# An antibody Fv against the C-terminal strand of a helveticin J family bacteriocin

The binder covered the target's last strand, its acidic tail, and hydrophobic and aromatic side chains on nearby strands and loops. The target was a class III bacteriocin of the helveticin J family from Lactobacillus, possibly just one domain of it.

Target sequence: MNSVQGYDLDNQGDIYISSQKSPDLEKKYYHKEILKIPYYSRDINTSSQWPRVNLSHPQIIDIHNLHSEVEGIQIIGENHCYLTVAYHGWSGEKPKTTLNMIYEIEWD

Starting Fv: VH: QVQLVQSGAEVKKPGASVKLSCKASGYGSTRATKNWVRQAPGQGLEWIGRIHPSDGDTSYAQKFQGRATLTADESTSTAYMELSSLRSEDTAVYFCARRPKISPPGILGYWGQGTLVTVSS VL: DIQMTQSPSSLSASVGDRVTITCRASQSIGNALNWYQQKPGKAPKLLIYAADFLQSGVPSRFSGSGSGTDFTLTISSLQPEDFATYYCQQALEIPLTFGQGTKVEIK

The predicted pose of the binder on its target:
Amino acid sequence: MNSVQGYDLDNQGDIYISSQKSPDLEKKYYHKEILKIPYYSRDINTSSQWPRVNLSHPQIIDIHNLHSEVEGIQIIGENHCYLTVAYHGWSGEKPKTTLNMIYEIEWD
Amino acid sequence: QVQLVQSGAEVKKPGASVKLSCKASGYGSTRATKNWVRQAPGQGLEWIGRIHPSDGDTSYAQKFQGRATLTADESTSTAYMELSSLRSEDTAVYFCARRPKISPPGILGYWGQGTLVTVSS
Amino acid sequence: DIQMTQSPSSLSASVGDRVTITCRASQSIGNALNWYQQKPGKAPKLLIYAADFLQSGVPSRFSGSGSGTDFTLTISSLQPEDFATYYCQQALEIPLTFGQGTKVEIK
Repeated sequence: MNSVQGYDLDNQGDIYISSQKSPDLEKKYYHKEILKIPYYSRDINTSSQWPRVNLSHPQIIDIHNLHSEVEGIQIIGENHCYLTVAYHGWSGEKPKTTLNMIYEIEWD
Repeated sequence: QVQLVQSGAEVKKPGASVKLSCKASGYGSTRATKNWVRQAPGQGLEWIGRIHPSDGDTSYAQKFQGRATLTADESTSTAYMELSSLRSEDTAVYFCARRPKISPPGILGYWGQGTLVTVSS
Repeated sequence: DIQMTQSPSSLSASVGDRVTITCRASQSIGNALNWYQQKPGKAPKLLIYAADFLQSGVPSRFSGSGSGTDFTLTISSLQPEDFATYYCQQALEIPLTFGQGTKVEIK
């Protein structure tokens, strides 16, 4: 089950949600995404078909030796946003460095 | 793979206008913000402006405000830059460039090959 | 507008040398600093973004450092293909602005 980290709307009433699953600490992996819930298609039975941007792969937003967590999202146009990403050390590792980045994301 | 293919070289007289094109290909390229940067012979890089193809929103460096016009056609994945009232100091190679879809703002990750515009009497 | 000043304007170096190029912003830009390489007749190529993130496909001999107003690009062991002009660029705000460039020449 994904945990909602932030949300925003566009001018059409579409809902954009930044979300993630609990990390797999053994594999140092998070499922992370931006989910779009179109205004005209909010049937929960078809939610698997809602558009999404997959941010999970380590080469997308992860930084060496830190895990990334998606946070707030601000929509600046249809399929166009700023996303805040927080970085932490993995549990039990030192140092516990905190870093924040702002990403700009555009998708079709 | 992302590619930006620009229109061919132009020779213009002072006072004329030029309209350059930049056709994008590759997944995700239609909506990507397009930036325009120029480089006079032997000189550095100068940002002109940018356009968001999805809604046509534009921003320009103050130096080009009123002379440069950026447009885009999503159906052909083509961005355009028109520069009016050309002067000899507008002689330069003009590049289009775009940001990676997922990156911090203001990163010029993909570049076209450039278009030489020569303004001479 | 944020002005970017590079140093030096040019340098001569031999293959294998360690090369350092600096860039100073007229005001703090956090880590919003990119580095590009340009060879004659070619478009610029992104090397480093956000001060110290290496772009995919760029050799590990390139590295970036700095934050705020002072930034450095380092080539740990210069290779023949590294003779080029290097530009820094601030990405904090529009207009995006570039340093004047640093030409790295073979000695």

Numbering runs sequentially along each chain, with no antibody scheme. Every structure and outcome here was computed, so the rankings reflect predicted interfaces and no measured binding.

At the start, the heavy CDR3 lay along the last strand, with heavy Lys101 and Ser103 hydrogen bonding backbone to backbone with the target's Glu106 and Glu104. Heavy Arg99 formed salt bridges with those glutamates, while heavy Ile102, Pro104 and Pro105 packed around the strand. Heavy Thr33 and His52 and light Phe53 added contacts on the flanks.

## The heavy CDR3 and light CDR2

Heavy R99E with heavy K101R ranked far worse than the starting design. No reliable binding pose emerged. Glutamate at 99 would put a negative charge where arginine had paired with the target's Glu104 and Glu106, so repulsion is a likely cause. K101R kept its charge, but its effect could not be separated.

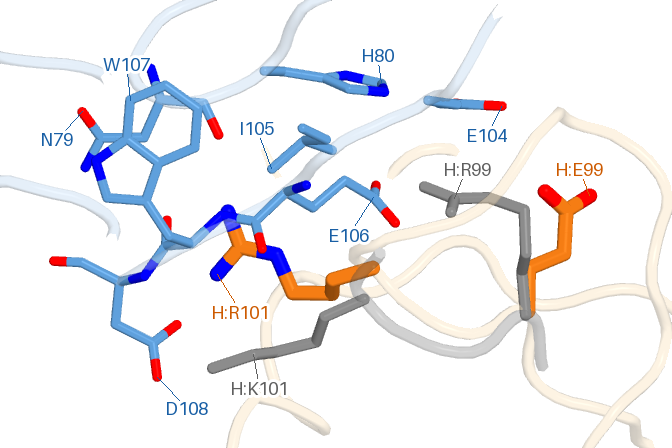
Heavy R99E and K101R laid onto the earlier pose near target Glu104 and Glu106, with old side chains gray, new ones orange and target residues blue. These views use one predicted model apiece and draw its polar contacts as dashes; the text goes by what most predictions agree on, which may be fewer bonds.

Pairing heavy I102P with light F53L brought a large predicted loss. Heavy Ile102 had packed against the target's Leu55, Ile60 and Ile105, and light Phe53 against its Ile63 and Met101, but the variant could not be placed with confidence. Proline has less reach than isoleucine and could have distorted the backbone between two residues bonded to the target strand.

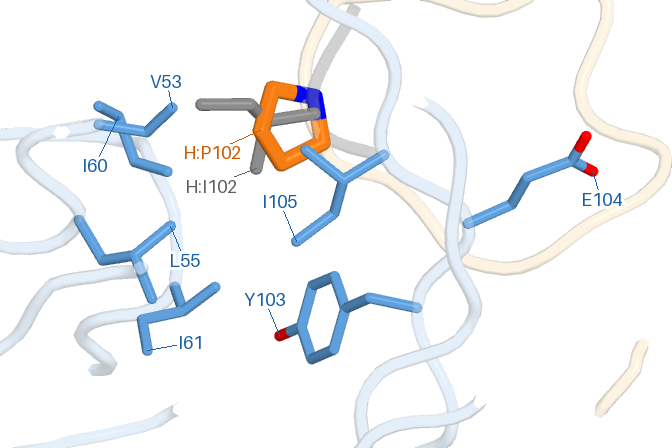
Heavy I102P with target Leu55, Ile60, Ile61 and Ile105.

The variant carrying heavy P104E and light F53Y also ranked far worse. Its pose was too uncertain to read. Glutamate replaced a proline that had rested on the target's Tyr103, adding negative charge near an acidic strand, while tyrosine brought a hydroxyl toward the target's Ile63 and Met101. Either could have been poorly tolerated.

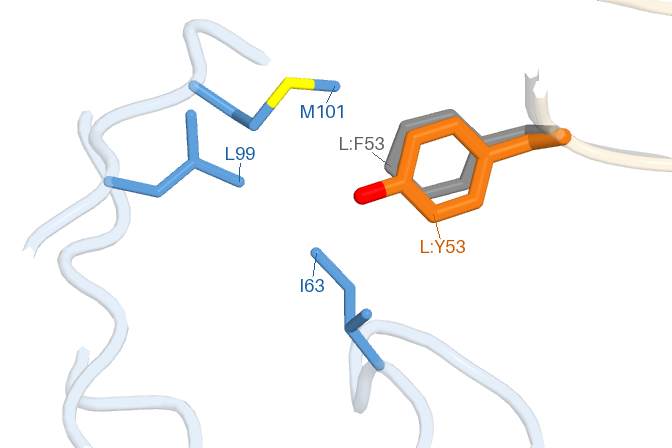
Light F53Y laid onto the earlier pose beside target Ile63, Leu99 and Met101.

## The heavy loops around Tyr103, Glu106 and His80

Heavy A32L and heavy P104I together gave a predicted loss. Leu32 packed on the target's Glu106, which alanine had only grazed. Ile104 kept the contact with target Tyr103, and heavy Ile102 additionally reached target Ile61. These contacts did not explain the drop, and the starting design stayed in place.

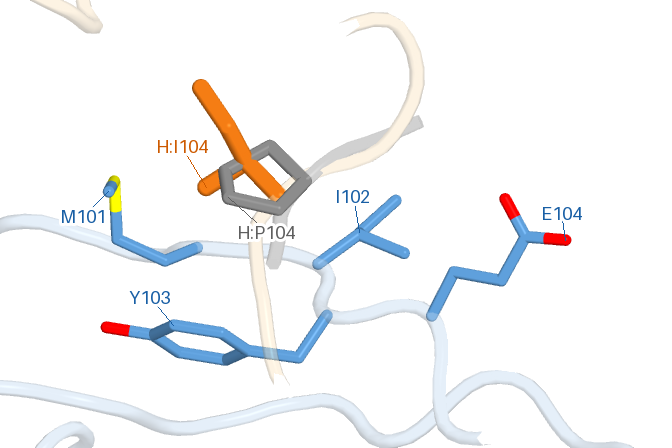
Heavy P104I with target Met101, Ile102, Tyr103 and Glu104.

Combining heavy A32L with heavy H52R produced a predicted gain. Leu32 again lay against the target's Glu106. His52 had only packed on target His80, whereas Arg52 also hydrogen bonded to it and to the backbone of target Ile76. Elsewhere, heavy Arg31 gained a salt bridge with target Glu78, and heavy Pro105 reached target Ile102.

Arginine's length and hydrogen bond donors plausibly suited this polar site. Since A32L appeared in both this variant and the previous one, their difference lay in H52R, P104I or both. This became the best design so far, and both replacements were carried forward.

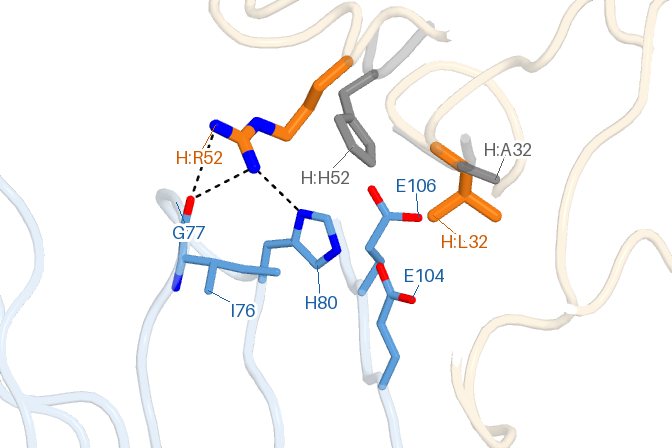
Heavy H52R and A32L with target Ile76, His80 and Glu106.

With heavy T33V and heavy S103G, the predicted loss was large. The model found no dependable pose. Valine lacks the hydroxyl through which Thr33 could bond to the target's Glu106. Glycine could in principle keep Ser103's backbone bond to target Glu104, but may have made the loop too flexible.

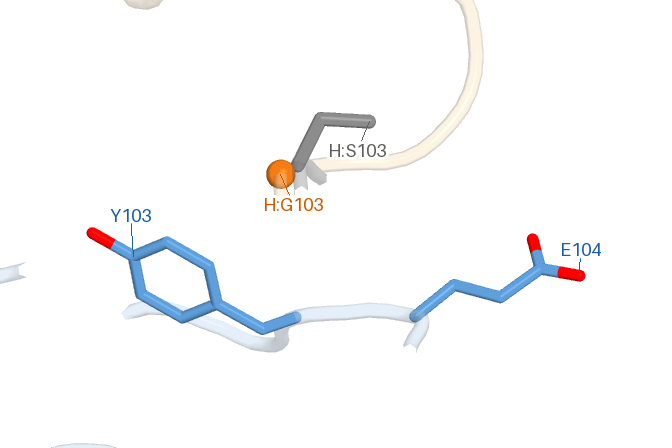
Heavy S103G beside target Tyr103 and Glu104.

## The hydrophobic flanks and the Ile76 to His80 turn

Heavy P105E plus light F53W ranked far below the best design so far. Where the variant sat was uncertain. Heavy Pro105 had packed on the target's Tyr82, Ile102 and Glu104, an unpromising place for another negative charge. Tryptophan may also have been too bulky for the patch formed by target Ile63 and Met101.

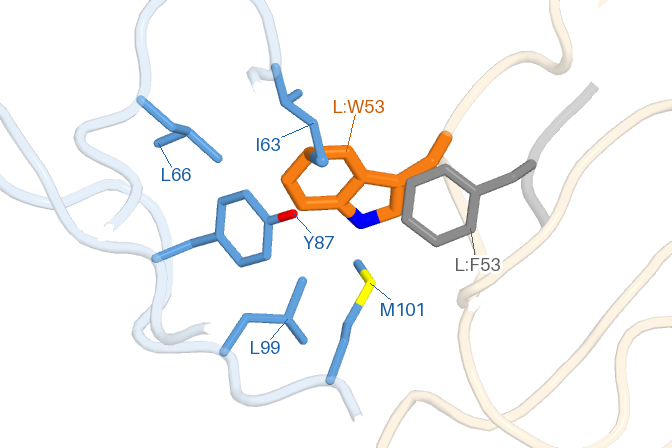
Light F53W with target Ile63, Leu66, Tyr87 and Met101.

Heavy R52K with heavy P104L left the ranking about level. Lys52 still packed on the target's His80, but traded arginine's hydrogen bonds for a salt bridge with target Glu106. Leu104 touched target Met101 as well as Tyr103. Heavy Ile102 picked up packing on target Leu55 and Ile61, while heavy Pro105 lost target Ile102. Gains and losses may have cancelled, and neither replacement was kept.

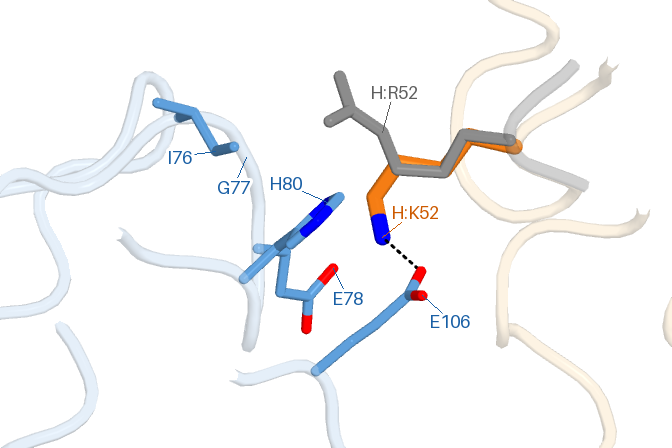
Heavy R52K with target Ile76, Glu78, His80 and Glu106.

A large predicted loss followed heavy S103N and heavy P105F. No convincing complex was modelled. Both replacements enlarged small residues close to the target strand, so crowding may have disrupted heavy Ser103's backbone bond to target Glu104 or heavy Pro105's fit against target Tyr82.

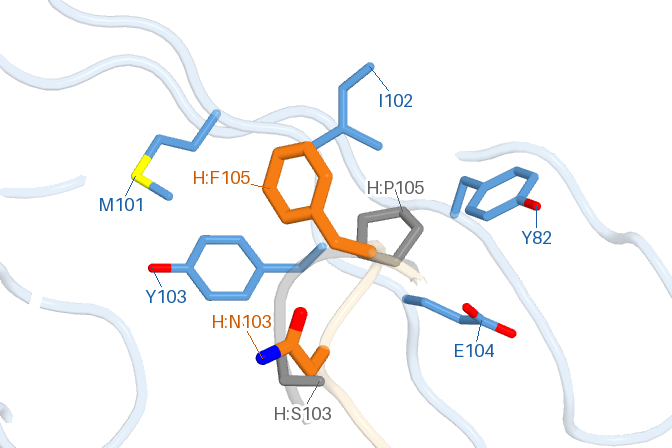
Heavy P105F and S103N laid onto the earlier pose near target Tyr82, Ile102, Tyr103 and Glu104.

The variant with heavy R31K and heavy R52Q ranked worse. Lys31 still packed on the target's Asp108 but lacked arginine's salt bridge to Glu78. Gln52 held on to target His80 but missed the Ile76 backbone. Heavy Pro105 also lost target Ile102, although heavy Lys101 and Ile102 gained packing on target Trp107 and Leu55, respectively. Shorter reach and less positive charge near this acidic turn could account for the result.

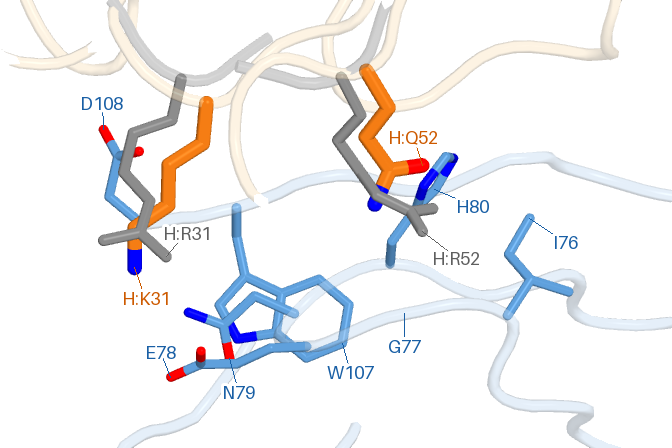
Heavy R31K and R52Q with target Ile76, Glu78, His80 and Asp108.

## The tail at Glu106 to Asp108

Heavy K101S together with light F53L ranked better. Ser101 kept the backbone pairing with the target's Glu106 and added another hydrogen bond to that backbone, something a short hydroxyl side chain is well placed to do. Light Leu53 retained target Ile63 and Met101 and also reached His64. Heavy Tyr27 and Gly28 now hydrogen bonded to target Asp108, with Tyr27 packing on it too.

Neither replacement could take sole credit, and both were carried into the new best design so far. The tolerance of leucine here also suggested that heavy I102P had caused the earlier loss alongside F53L.

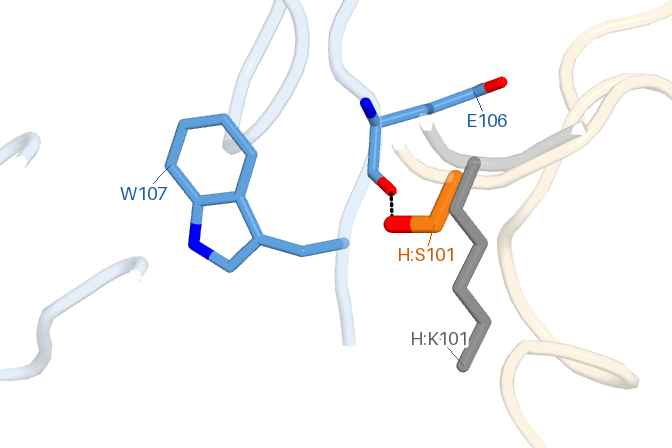
Heavy K101S beside target Glu106 and Trp107.

Adding heavy T30K and light L92Y made little difference to the ranking. Neither original residue had a steady contact with the target. Heavy Lys30 merely brushed target Asp108, light Tyr92 made no lasting contact, and heavy Tyr27 lost its packing on Asp108. Both positions seemed too peripheral to offer much, and the pair was dropped.

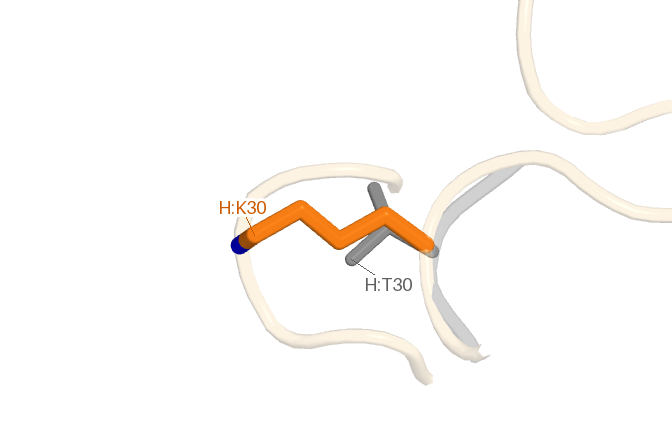
Heavy T30K, with no target residue near enough to be drawn.

Heavy S29R with heavy T30K ranked about the same as the best design so far. Both positions, previously without stable contacts, now bonded through their backbones to the target's Asp108, as did heavy Arg31. Heavy Tyr27 and Gly28 lost their hold on it. The loop apparently exchanged one grip for another, with no salt bridge from the new charges, and the replacements were not kept.

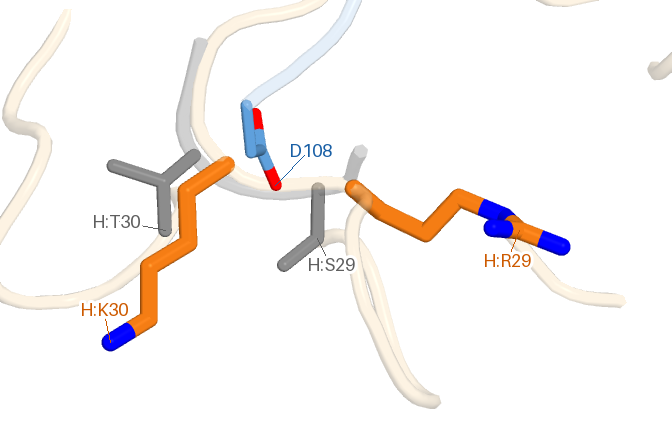
Heavy S29R and T30K with target Asp108.

## The strand at Glu104 and Glu106

Heavy R99L and heavy P105Y led to a large predicted loss. The variant had no trustworthy pose. Leucine could reproduce neither Arg99's salt bridges with the target's Glu104 and Glu106 nor its hydrogen bond to the Glu104 backbone. Tyrosine, like phenylalanine before it, may have overfilled the space beside target Tyr82.

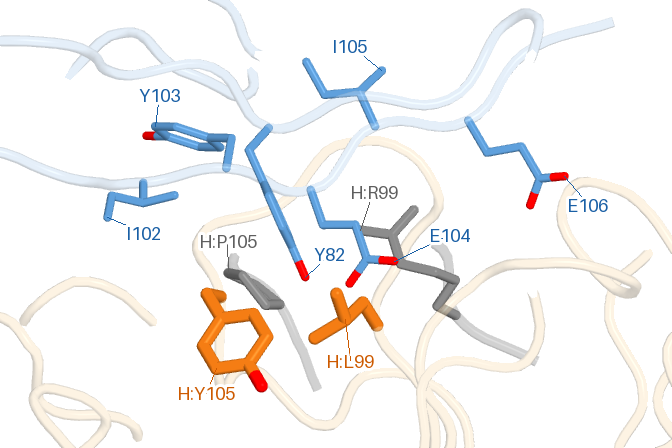
Heavy P105Y and R99L with target Tyr82, Ile102, Glu104 and Glu106.

For heavy R99S with heavy S103K, the ranking was far worse. Again the placement was unresolved. Serine at 99 was uncharged and probably too short to span the target's glutamates. Lysine at 103 restored the net charge, but evidently did not compensate from a position that had bonded to target Glu104 through its backbone.

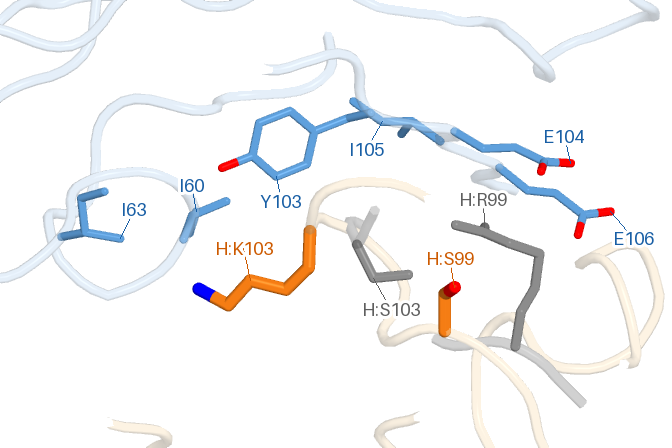
Heavy S103K and R99S with target Tyr103, Glu104, Ile105 and Glu106.

Heavy Y27F combined with heavy R99L ranked far worse. No pose was well supported. Phenylalanine removed the hydroxyl that may have linked Tyr27 to the backbone of target Asp108. The loss of Arg99's salt bridges was the likelier cause, since earlier variants had given up Tyr27 contacts with little change in rank.

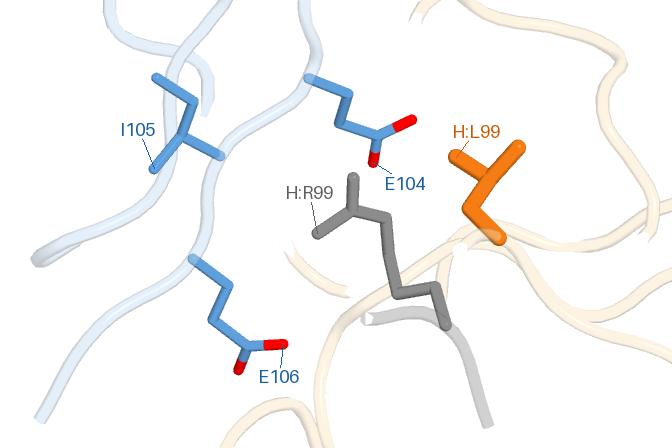
Heavy R99L facing target Glu104, Ile105 and Glu106.

## The interface as a whole

The best design overall carried heavy A32L, H52R and K101S, plus light F53L. It ranked far better than the start, with moderate confidence in its predicted interface.

Final Fv: VH: QVQLVQSGAEVKKPGASVKLSCKASGYGSTRLTKNWVRQAPGQGLEWIGRIRPSDGDTSYAQKFQGRATLTADESTSTAYMELSSLRSEDTAVYFCARRPSISPPGILGYWGQGTLVTVSS VL: DIQMTQSPSSLSASVGDRVTITCRASQSIGNALNWYQQKPGKAPKLLIYAADLLQSGVPSRFSGSGSGTDFTLTISSLQPEDFATYYCQQALEIPLTFGQGTKVEIK

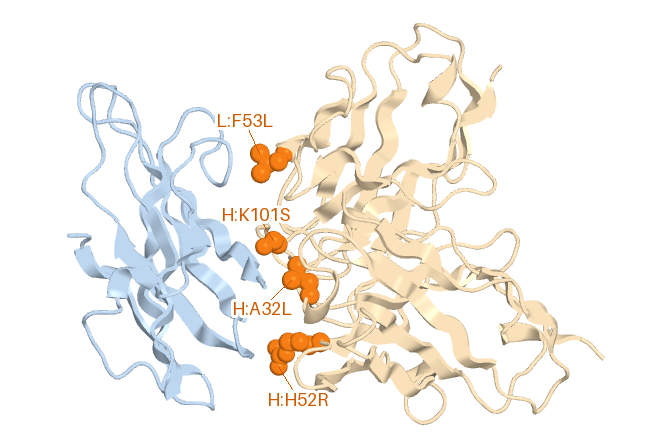
The final complex, with the target pale blue, the binder pale orange and side chains that differ from the start as orange spheres.

The predictions favored a heavy CDR3 paired with the backbone of the target's Glu104 and Glu106, with heavy Arg99 bridging their side chains. Every variant that replaced this arginine ranked far worse, although each carried a second replacement. The favored loop had serines at heavy 101 and 103, hydrophobic Ile102 against target Leu55, Ile60 and Ile105, and compact Pro105 against target Tyr82. Heavy 104 suited a nonpolar residue over target Tyr103, with proline retained, leucine apparently tolerated and isoleucine doubtful.

Around that core, the predictions favored heavy Thr33 and Leu32 at target Glu106, heavy Arg31 at Glu78, and a long, positive side chain at heavy 52 beside His80. Heavy Tyr27 and Gly28 held target Asp108, though other CDR1 residues could take over. Light 53 suited a medium-sized hydrophobic residue against target Ile63 and Met101.

On the evidence of these paired replacements, the changes to avoid were acidic residues in the heavy CDR3, proline at heavy 102, aromatic rings at heavy 105, and departures from heavy Arg99 or Ser103. Extra positive charge at heavy 29 and 30 brought no predicted gain, suggesting that charge helped only where it met a specific partner.